Substitutions in a nanobody designed against the regulator CbI

The target is a sequence from the bacterial protein CbI, a LysR-family regulator of the alkanesulfonate utilization operon: MNFQQLKIIREAARQDYNLTEVANMLYTSQSGVSRHIRELEEELGIEIFIRRGKRLLGMTEPGKALLSIAERILNEAQ

The starting binder is a nanobody (VHH) of 113 residues: QVQLQESGGGLVQAGGSLRLSCAASGNVSIIKFEGWYRQAPGKEREFVAAIILGRIIIYADSVKGRFTISRDNAKNTVYLQMNSLKPEDTAVYYCASNKGEYWGQGTQVTVSS

This is the structural model for those sequences.
Amino acid sequence: MNFQQLKIIREAARQDYNLTEVANMLYTSQSGVSRHIRELEEELGIEIFIRRGKRLLGMTEPGKALLSIAERILNEAQ
Amino acid sequence: QVQLQESGGGLVQAGGSLRLSCAASGNVSIIKFEGWYRQAPGKEREFVAAIILGRIIIYADSVKGRFTISRDNAKNTVYLQMNSLKPEDTAVYYCASNKGEYWGQGTQVTVSS
């Protein structure tokens, strides 16, 4: 788990789960964003996002609780 | 394969406390997420609390400050200490692991006024 992955989670919630917009906001590729999300979910053993196919529809309840922690970590790092 | 078994449920008055246990057995080395969920009659299952990688603790907003999750590494057992219980906490409590691949059978918690 790293700061880039936490920024991606936060930005996904801000961009209504549009990963193309997340990639634009973070100056990276959509495929890179998608890979970082999957790697984090595998590392933590959770599903952070609710999916339909490749599309993200929202956050799971554990994902929402993780987002609150991610926001605190990122705010402290500023 | 991982097997999960809950215990510690029961009947308690509002304001009371209970401690739930979730004992894990089998291939426990693959466990990354150890979570508690609950389901009240007629409602969808909801998240309560979890330990991730044995150290990152998360709570649902509805239980923060009242519930504490902890782990005994030697026993491969996760505990949910529930204090200041309310009738709204009445549910079957389940432990689950790794993206919901492994679930216990559940333990009933009933909080009476």

Residues are numbered sequentially along each chain, without an antibody numbering scheme. Every structure and outcome here comes from a computed prediction, and none has been measured in an experiment.

The site has two neighboring parts. In one, a target helix ends at Glu42 to Leu44 and runs into a loop of Gly45, Ile46 and Glu47. In the other, a second helix presents Glu61, Pro62, Ala65 and Ile69. The starting binder forms salt bridges to Glu42 through Lys32 in CDR1 and Lys99 in CDR3, and lays Phe33 over Gly45, Ile46 and Pro62. From CDR2, Ile52 and Leu53 touch the target's Leu44, while Ile58 joins the framework residue Phe47 on the second helix. A script chooses the substitutions, all in the binder, and makes each variant from the running best.

1. With I58L, the complex is predicted to form more readily. The binder's Ile58 touches target Pro62, Ala65 and Ile69. Leucine keeps these and adds Leu66, while the binder's Ile52 picks up target Ile46. Leucine branches one carbon farther from the backbone than isoleucine, which may suit this hydrophobic helix face better. The variant becomes the running best.

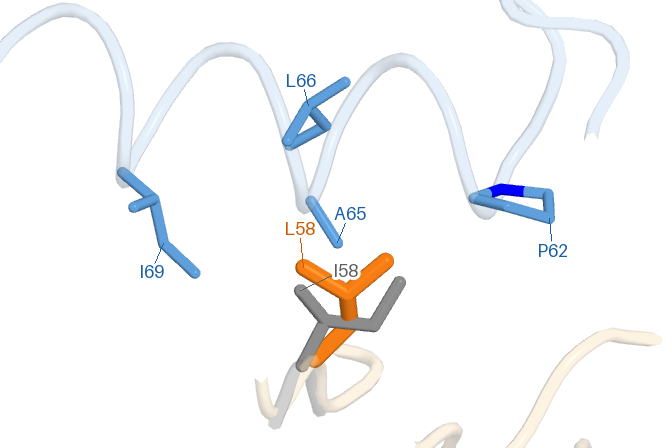
I58L beside target Pro62, Ala65, Leu66 and Ile69, with the old side chain in gray, the new one in orange and target residues in blue. Only one of the repeated predictions is pictured each time, with dashes for its possible hydrogen bonds; the text counts only contacts that most of the models share.

2. Predicted affinity after F33Y/I57K/L58I stands far below that of the running best. The binder's Tyr33 keeps target Gly45 and Ile46 but loses Pro62, and Ile58 gives up Leu66 and Ile69. Lys57 has no lasting contact where isoleucine grazed Ile69. A thinner hold on the second helix is a plausible cause, though the three substitutions cannot be separated.

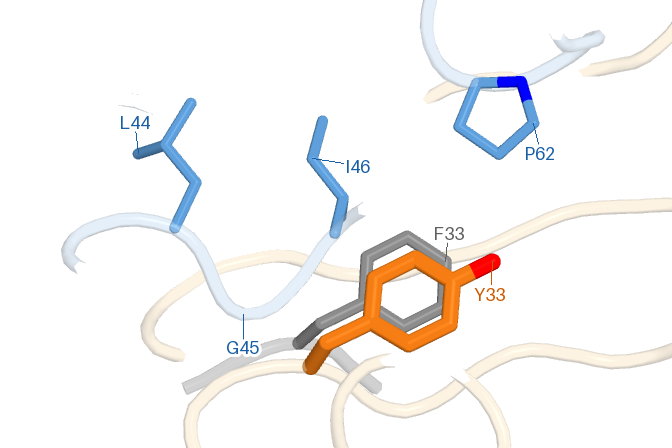
F33Y with target Leu44, Gly45, Ile46 and Pro62.

3. G54Y makes the binder bind worse in the prediction. Neither glycine nor tyrosine at this CDR2 position makes a steady contact with the target here, so the contacts do not explain the loss. Gly54 stays in the running best.

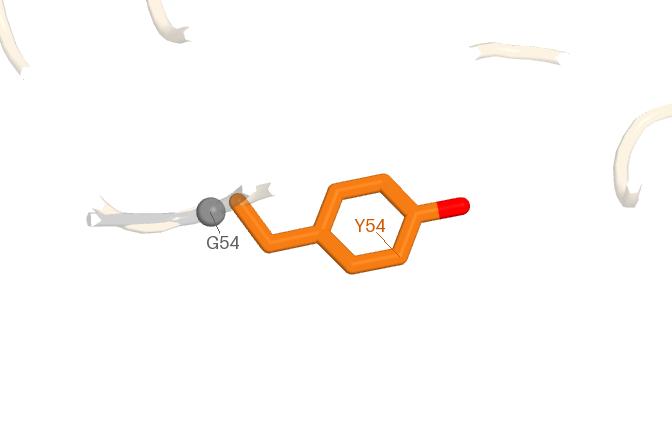
G54Y, with no target residue close enough to be drawn.

4. F33M/I52L is a predicted improvement on the running best. The binder's Met33 covers target Gly45 and Ile46 without reaching Pro62 as phenylalanine did, and Leu52 meets the same Leu44 and Ile46 as isoleucine. Elsewhere, Leu53 gains target Glu43, Lys99 gains Glu41, and Leu58 loses Ile69. Flexible methionine and a differently branched neighbor may settle more comfortably around Ile46. Both substitutions are carried forward.

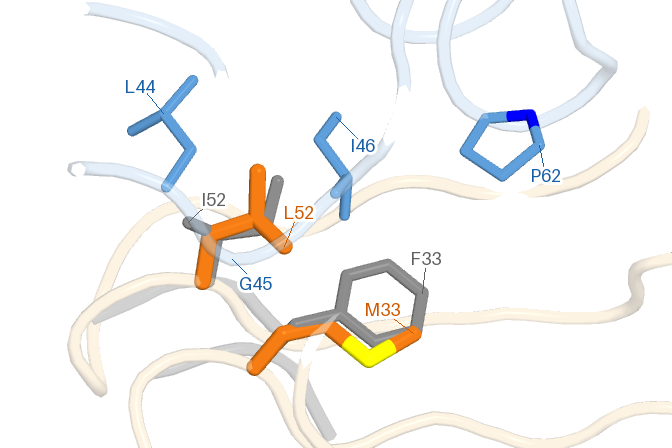
F33M/I52L with target Leu44, Gly45, Ile46 and Pro62.

5. With L53A/L58D, predicted binding goes down sharply. The variant has no reliable placement on the target, so its contacts cannot be read. Alanine removes most of a side chain that lay against target Glu43 and Leu44, and aspartate brings a charge to where leucine met Pro62, Ala65 and Leu66. Either could be costly, and neither is kept.

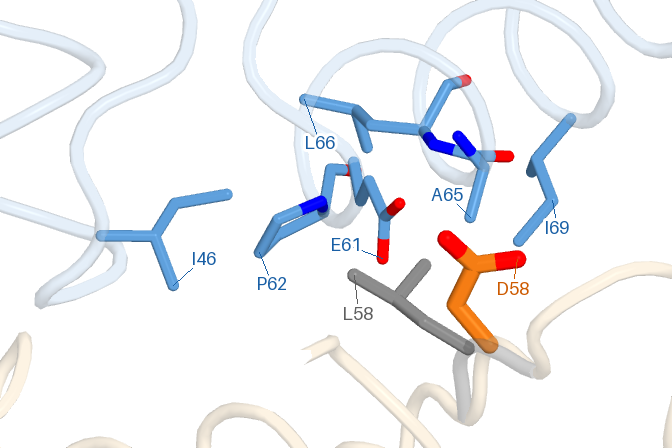
L58D, laid onto the earlier design's pose, with target Ile46, Glu61, Pro62, Ala65, Leu66 and Ile69.

6. The L58M variant is predicted to bind much less tightly than the running best. Methionine keeps leucine's contacts with target Pro62, Ala65 and Leu66 and even adds Ile69, so lost contacts do not account for the drop. Perhaps the compact, branched shape of leucine matters more than reach.

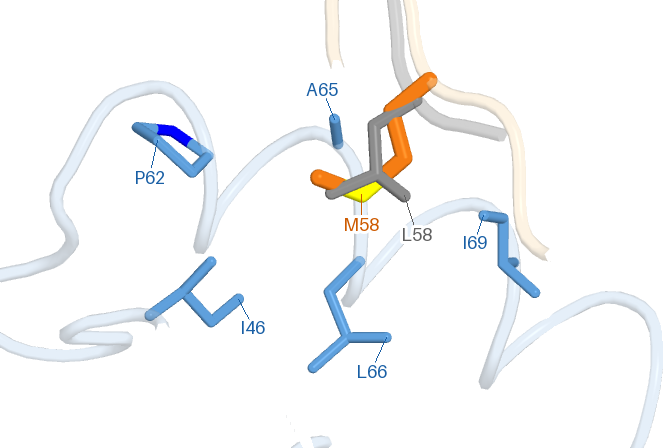
L58M with target Ile46, Pro62, Ala65, Leu66 and Ile69.

7. With L58I, the modelled complex forms less readily. Isoleucine still touches target Pro62 and Ala65 but loses Leu66. This mirrors variant 1 in a new background and suggests that, between these two isomers, leucine's reach to Leu66 is worth having. Leu58 stays.

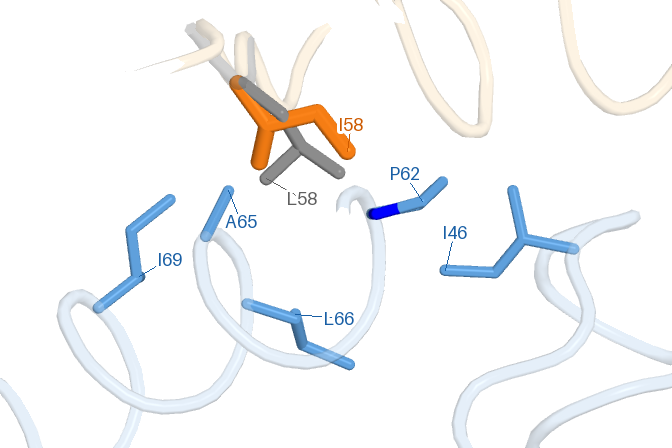
L58I with target Ile46, Pro62, Ala65, Leu66 and Ile69.

8. Computed affinity after G54Y/I57T/G100P stands above that of the running best. Where glycine had no steady contact, the binder's Tyr54 now rests against target Met1, Glu43 and Leu44 and forms a hydrogen bond to Glu43. Thr57 only brushes Ile69, as isoleucine did, and position 100 makes no lasting contact before or after. The binder's Lys99 loses its packing against Glu41, Gly45 and Ile46. Tyrosine's broad ring and polar tip seem well suited to this partly oily, partly acidic spot. Yet G54Y alone fared worse in variant 3, so any benefit appears to depend on its companions here or on the substitutions from variant 4. All three are carried forward.

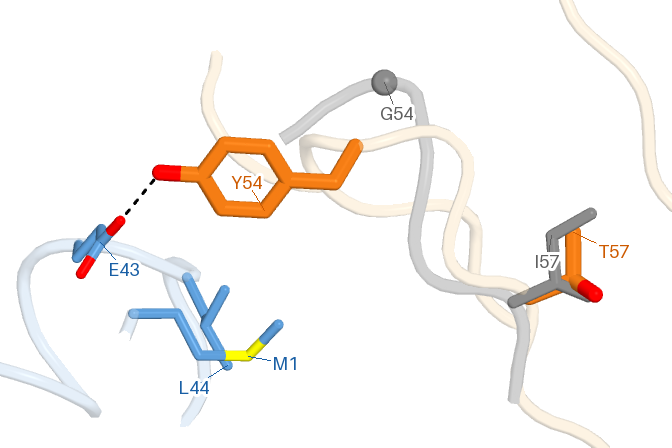
G54Y/I57T, with the old binder laid onto the new pose, beside target Met1, Glu43 and Leu44.

9. N98G is expected to make the binder bind worse. Asparagine and glycine at this CDR3 position both just skim target Gly45, so the contacts offer no explanation. Glycine might loosen the loop next to the binder's Lys99. Asn98 is retained.

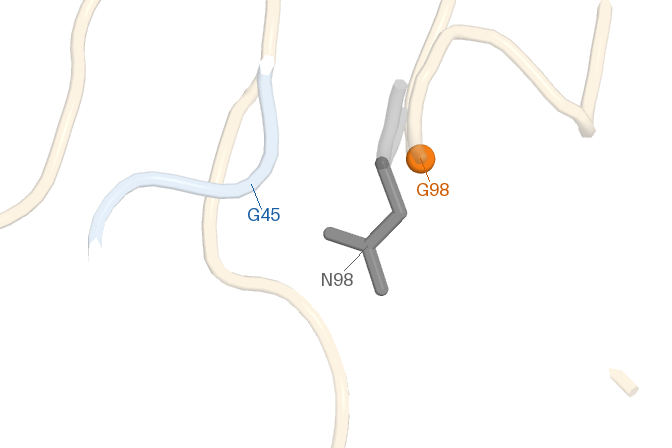
N98G with target Gly45.

10. L52A/L58I is a large predicted regression from the running best, and the binder finds no dependable pose. Alanine is too short to replace Leu52 against target Leu44 and Ile46, and isoleucine replaces the leucine on Pro62, Ala65 and Leu66. L58I alone had a milder effect in variant 7, which hints that shortening position 52 adds to the damage, although the background has changed since then.

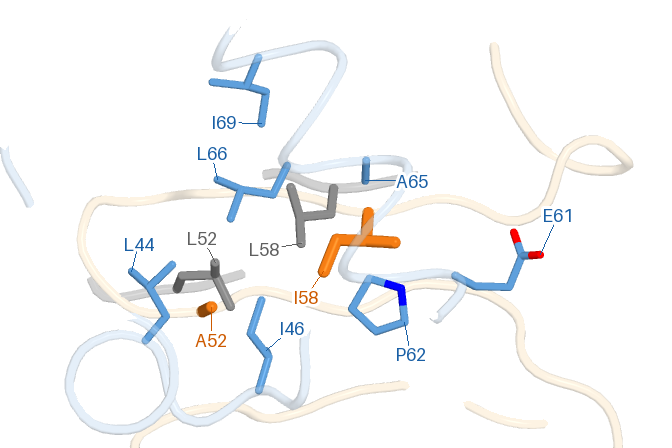
L52A/L58I with target Leu44, Ile46, Glu61, Pro62, Ala65, Leu66 and Ile69.

11. With M33F/L52I, computed binding falls steeply. This undoes variant 4. The binder's Phe33 adds target Pro62 to Gly45 and Ile46, and Ile52 keeps Leu44 and Ile46, but Lys99 loses its salt bridge to Glu42. The shapes of these two side chains may influence how CDR3 meets the target. Met33 and Leu52 remain.

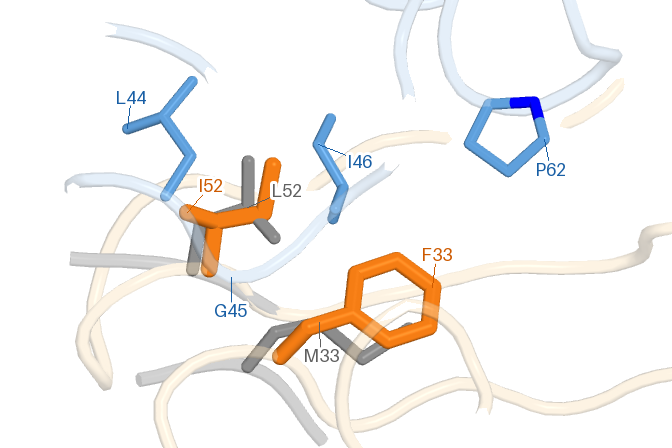
M33F/L52I with target Leu44, Gly45, Ile46 and Pro62.

12. The M33E/Y54K variant is modelled as binding far less tightly than the running best. The binder's Glu33 still touches target Gly45 and Ile46, but it puts a charge against a nonpolar spot in an acidic neighborhood. Lys54 keeps none of tyrosine's contacts with Met1, Glu43 and Leu44, even though its charge is opposite to that of Glu43. The binder's Leu53 also loses Glu43, while Lys99 regains Ile46. Either substitution could be responsible.

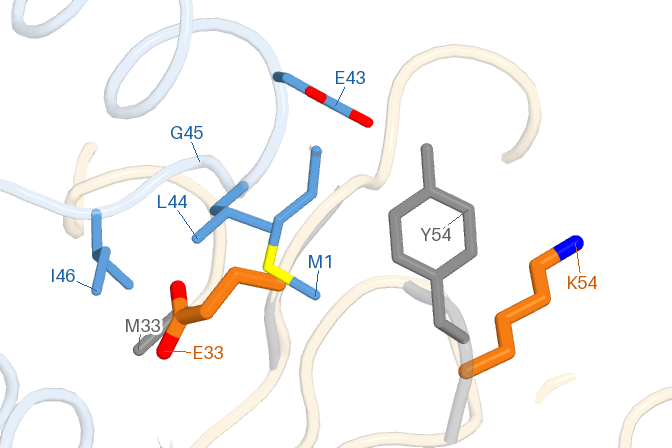
M33E/Y54K with target Met1, Glu43, Leu44, Gly45 and Ile46.

13. With Y54N/I56V/L58P, the complex is predicted to form much less readily. The binder's Asn54 loses all of tyrosine's contacts, and position 56 trades target Met1 for Ile69. Pro58 touches Ala65 and Ile69 but leaves Pro62 and Leu66. In the framework, Phe47 gains a backbone hydrogen bond to target Glu61, while Glu46 comes close to that like-charged residue. The binder seems to shift on the site, and no single substitution can be blamed.

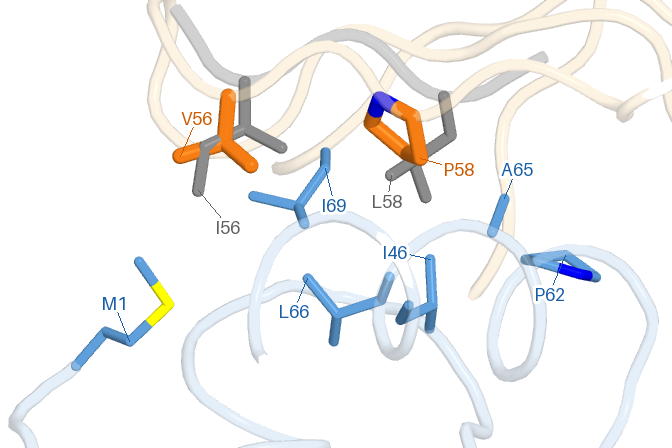
I56V/L58P with target Met1, Ile46, Pro62, Ala65, Leu66 and Ile69.

14. Expected affinity after L52R/L53N/Y54H stands far below that of the running best, with no trustworthy pose. The three original CDR2 residues together cover target Met1, Glu43, Leu44 and Ile46. Their charged or more polar replacements probably cannot supply the same hydrophobic surface, and the nearby glutamates do not appear to compensate by attracting the arginine.

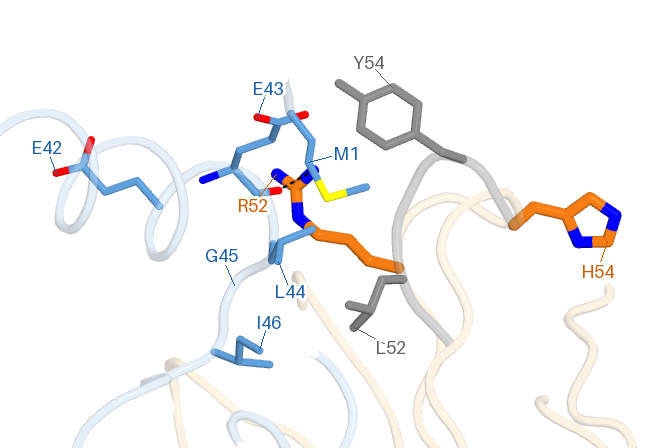
L52R/Y54H with target Met1, Glu42, Glu43, Leu44, Gly45 and Ile46.

15. L52F makes the binder bind much worse in the model. Phenylalanine keeps target Leu44 but loses Ile46, and the binder's Leu53 comes away from Glu43. The ring may be too bulky to sit between Leu44 and Ile46 as leucine does, so hydrophobicity alone seems insufficient here.

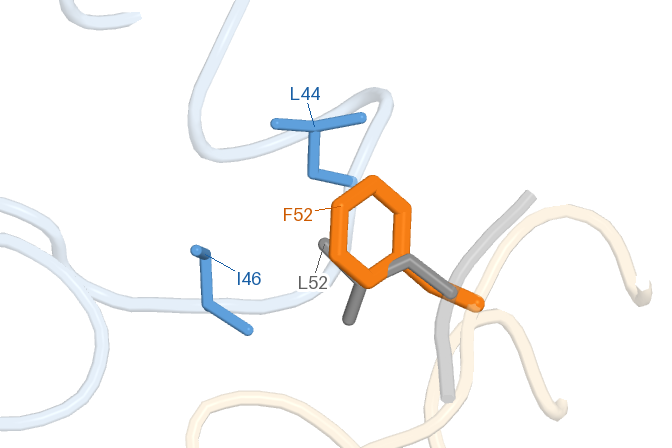
L52F with target Leu44 and Ile46.

16. L58R is a large computed regression from the running best, and the binder can no longer be placed with confidence. Leucine lies against target Pro62, Ala65 and Leu66, whose side chains offer no partner for a charge. Arginine is probably both too long and too polar for them.

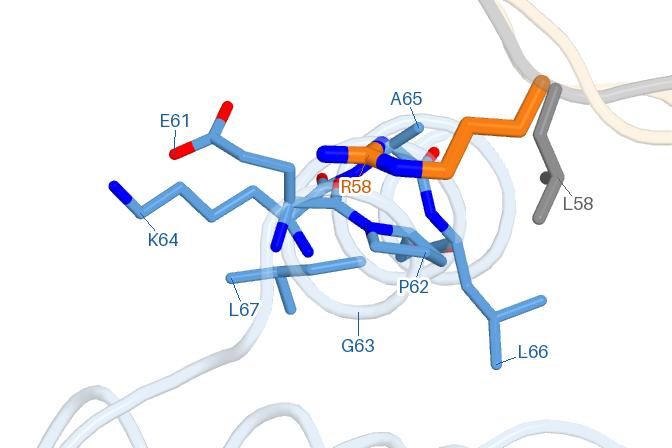
L58R, laid onto the earlier design's pose, with target Glu61 through Leu67.

17. With M33F, predicted binding goes down. Phenylalanine touches the same target residues as methionine, Gly45 and Ile46, but the binder's Lys99 again loses its salt bridge to Glu42. This isolates an advantage for methionine, possibly because a rigid ring disturbs the neighboring CDR3. The drop is smaller than in variant 11, suggesting that leucine at position 52 contributes too.

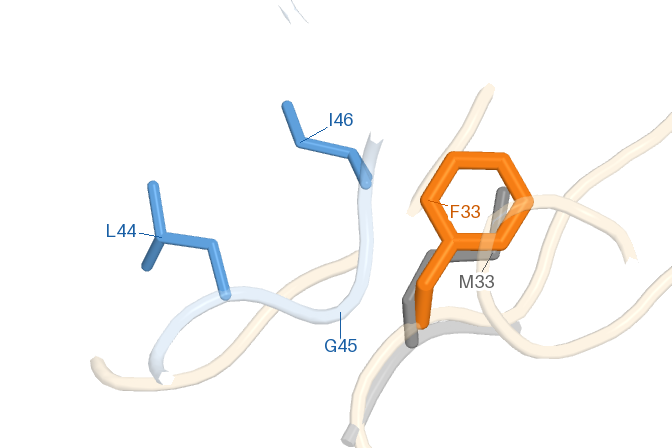
M33F with target Leu44, Gly45 and Ile46.

18. The L58F variant is expected to bind much less tightly than the running best, and it yields no convincing pose. Phenylalanine is hydrophobic, like the leucine on target Pro62, Ala65 and Leu66, but it is larger and flat. Together with the other substitutions here, this suggests a spot that selects for shape as well as oiliness.

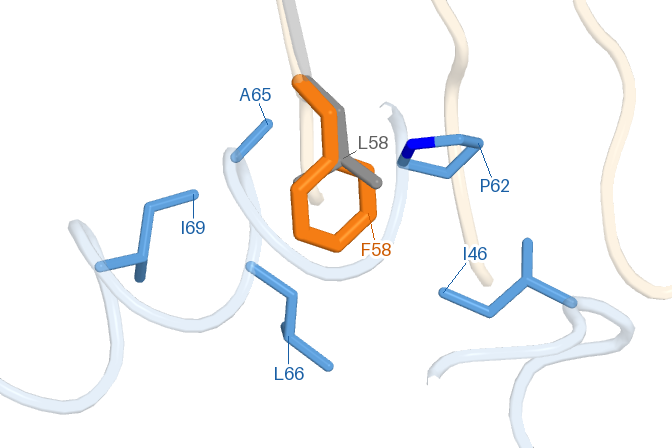
L58F, laid onto the earlier design's pose, with target Ile46, Pro62, Ala65, Leu66 and Ile69.

19. With K32S, the modelled complex forms far less readily. The binder's Lys32 makes a salt bridge to target Glu42, hydrogen bonds to its backbone and lies along Gly45, whereas serine only grazes Glu42 through Gly45. The binder's Lys99 also loses its backbone hydrogen bond to Gly45. It now merely rests against that residue, and Asn98 bonds to the Gly45 backbone instead. Lysine's length and charge seem well matched to this acidic helix end, and Lys32 stays.

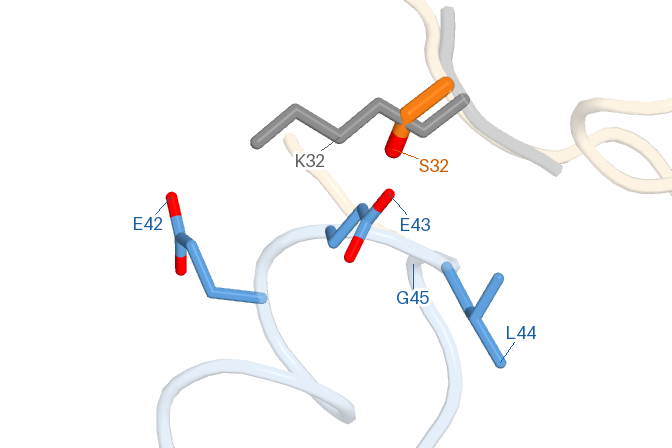
K32S with target Glu42, Glu43, Leu44 and Gly45.

The best design overall is variant 8, which differs from the start by F33M/I52L/G54Y/I57T/I58L/G100P. It is predicted to bind far better than the starting nanobody, and its interface is modelled with confidence.

Its sequence is: QVQLQESGGGLVQAGGSLRLSCAASGNVSIIKMEGWYRQAPGKEREFVAAILLYRITLYADSVKGRFTISRDNAKNTVYLQMNSLKPEDTAVYYCASNKPEYWGQGTQVTVSS

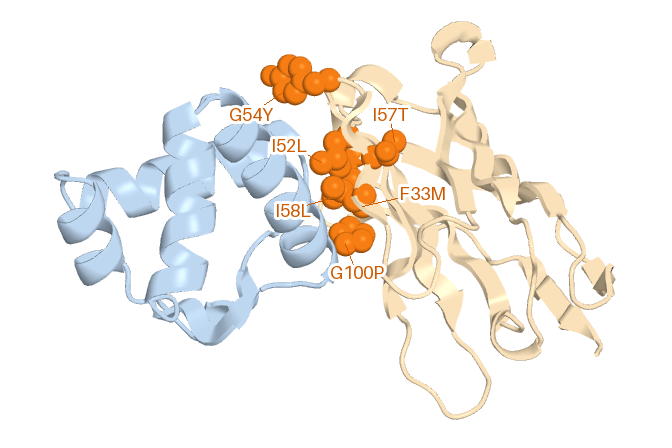
The final complex, with the target in pale blue, the binder in pale orange and the side chains that differ from the start as orange spheres.

For this target, the predictions favor positive charge at the acidic helix end and closely fitted hydrophobic side chains beside it. The binder's Lys32 and Lys99 both form salt bridges to target Glu42, and Lys99 also pairs its backbone with that of Gly45. Lys32 has direct support from its replacement with serine, while the case for Lys99 rests on contacts alone.

In the hydrophobic middle, the predictions favor flexible methionine at binder position 33 over target Gly45 and Ile46, and leucine at 52 across Leu44 and Ile46. At 58, against Pro62, Ala65 and Leu66, leucine outperforms every alternative tried, with framework Phe47 alongside it on Glu61 and Pro62. At the edge, the binder's Leu53, Tyr54 and Ile56 cover target Met1, Glu43 and Leu44, although tyrosine is favored only in combination with other substitutions.

The predictions argue against aromatic rings at binder positions 33, 52 and 58, a charge at 58, a short side chain at 32 and glycine at 98. Variants that put a charge at 33 or 52, or strip the larger hydrophobic side chains from CDR2, also fare poorly, though each carries several substitutions. Across the site, a side chain that fits appears to matter more than one that simply touches more of the target.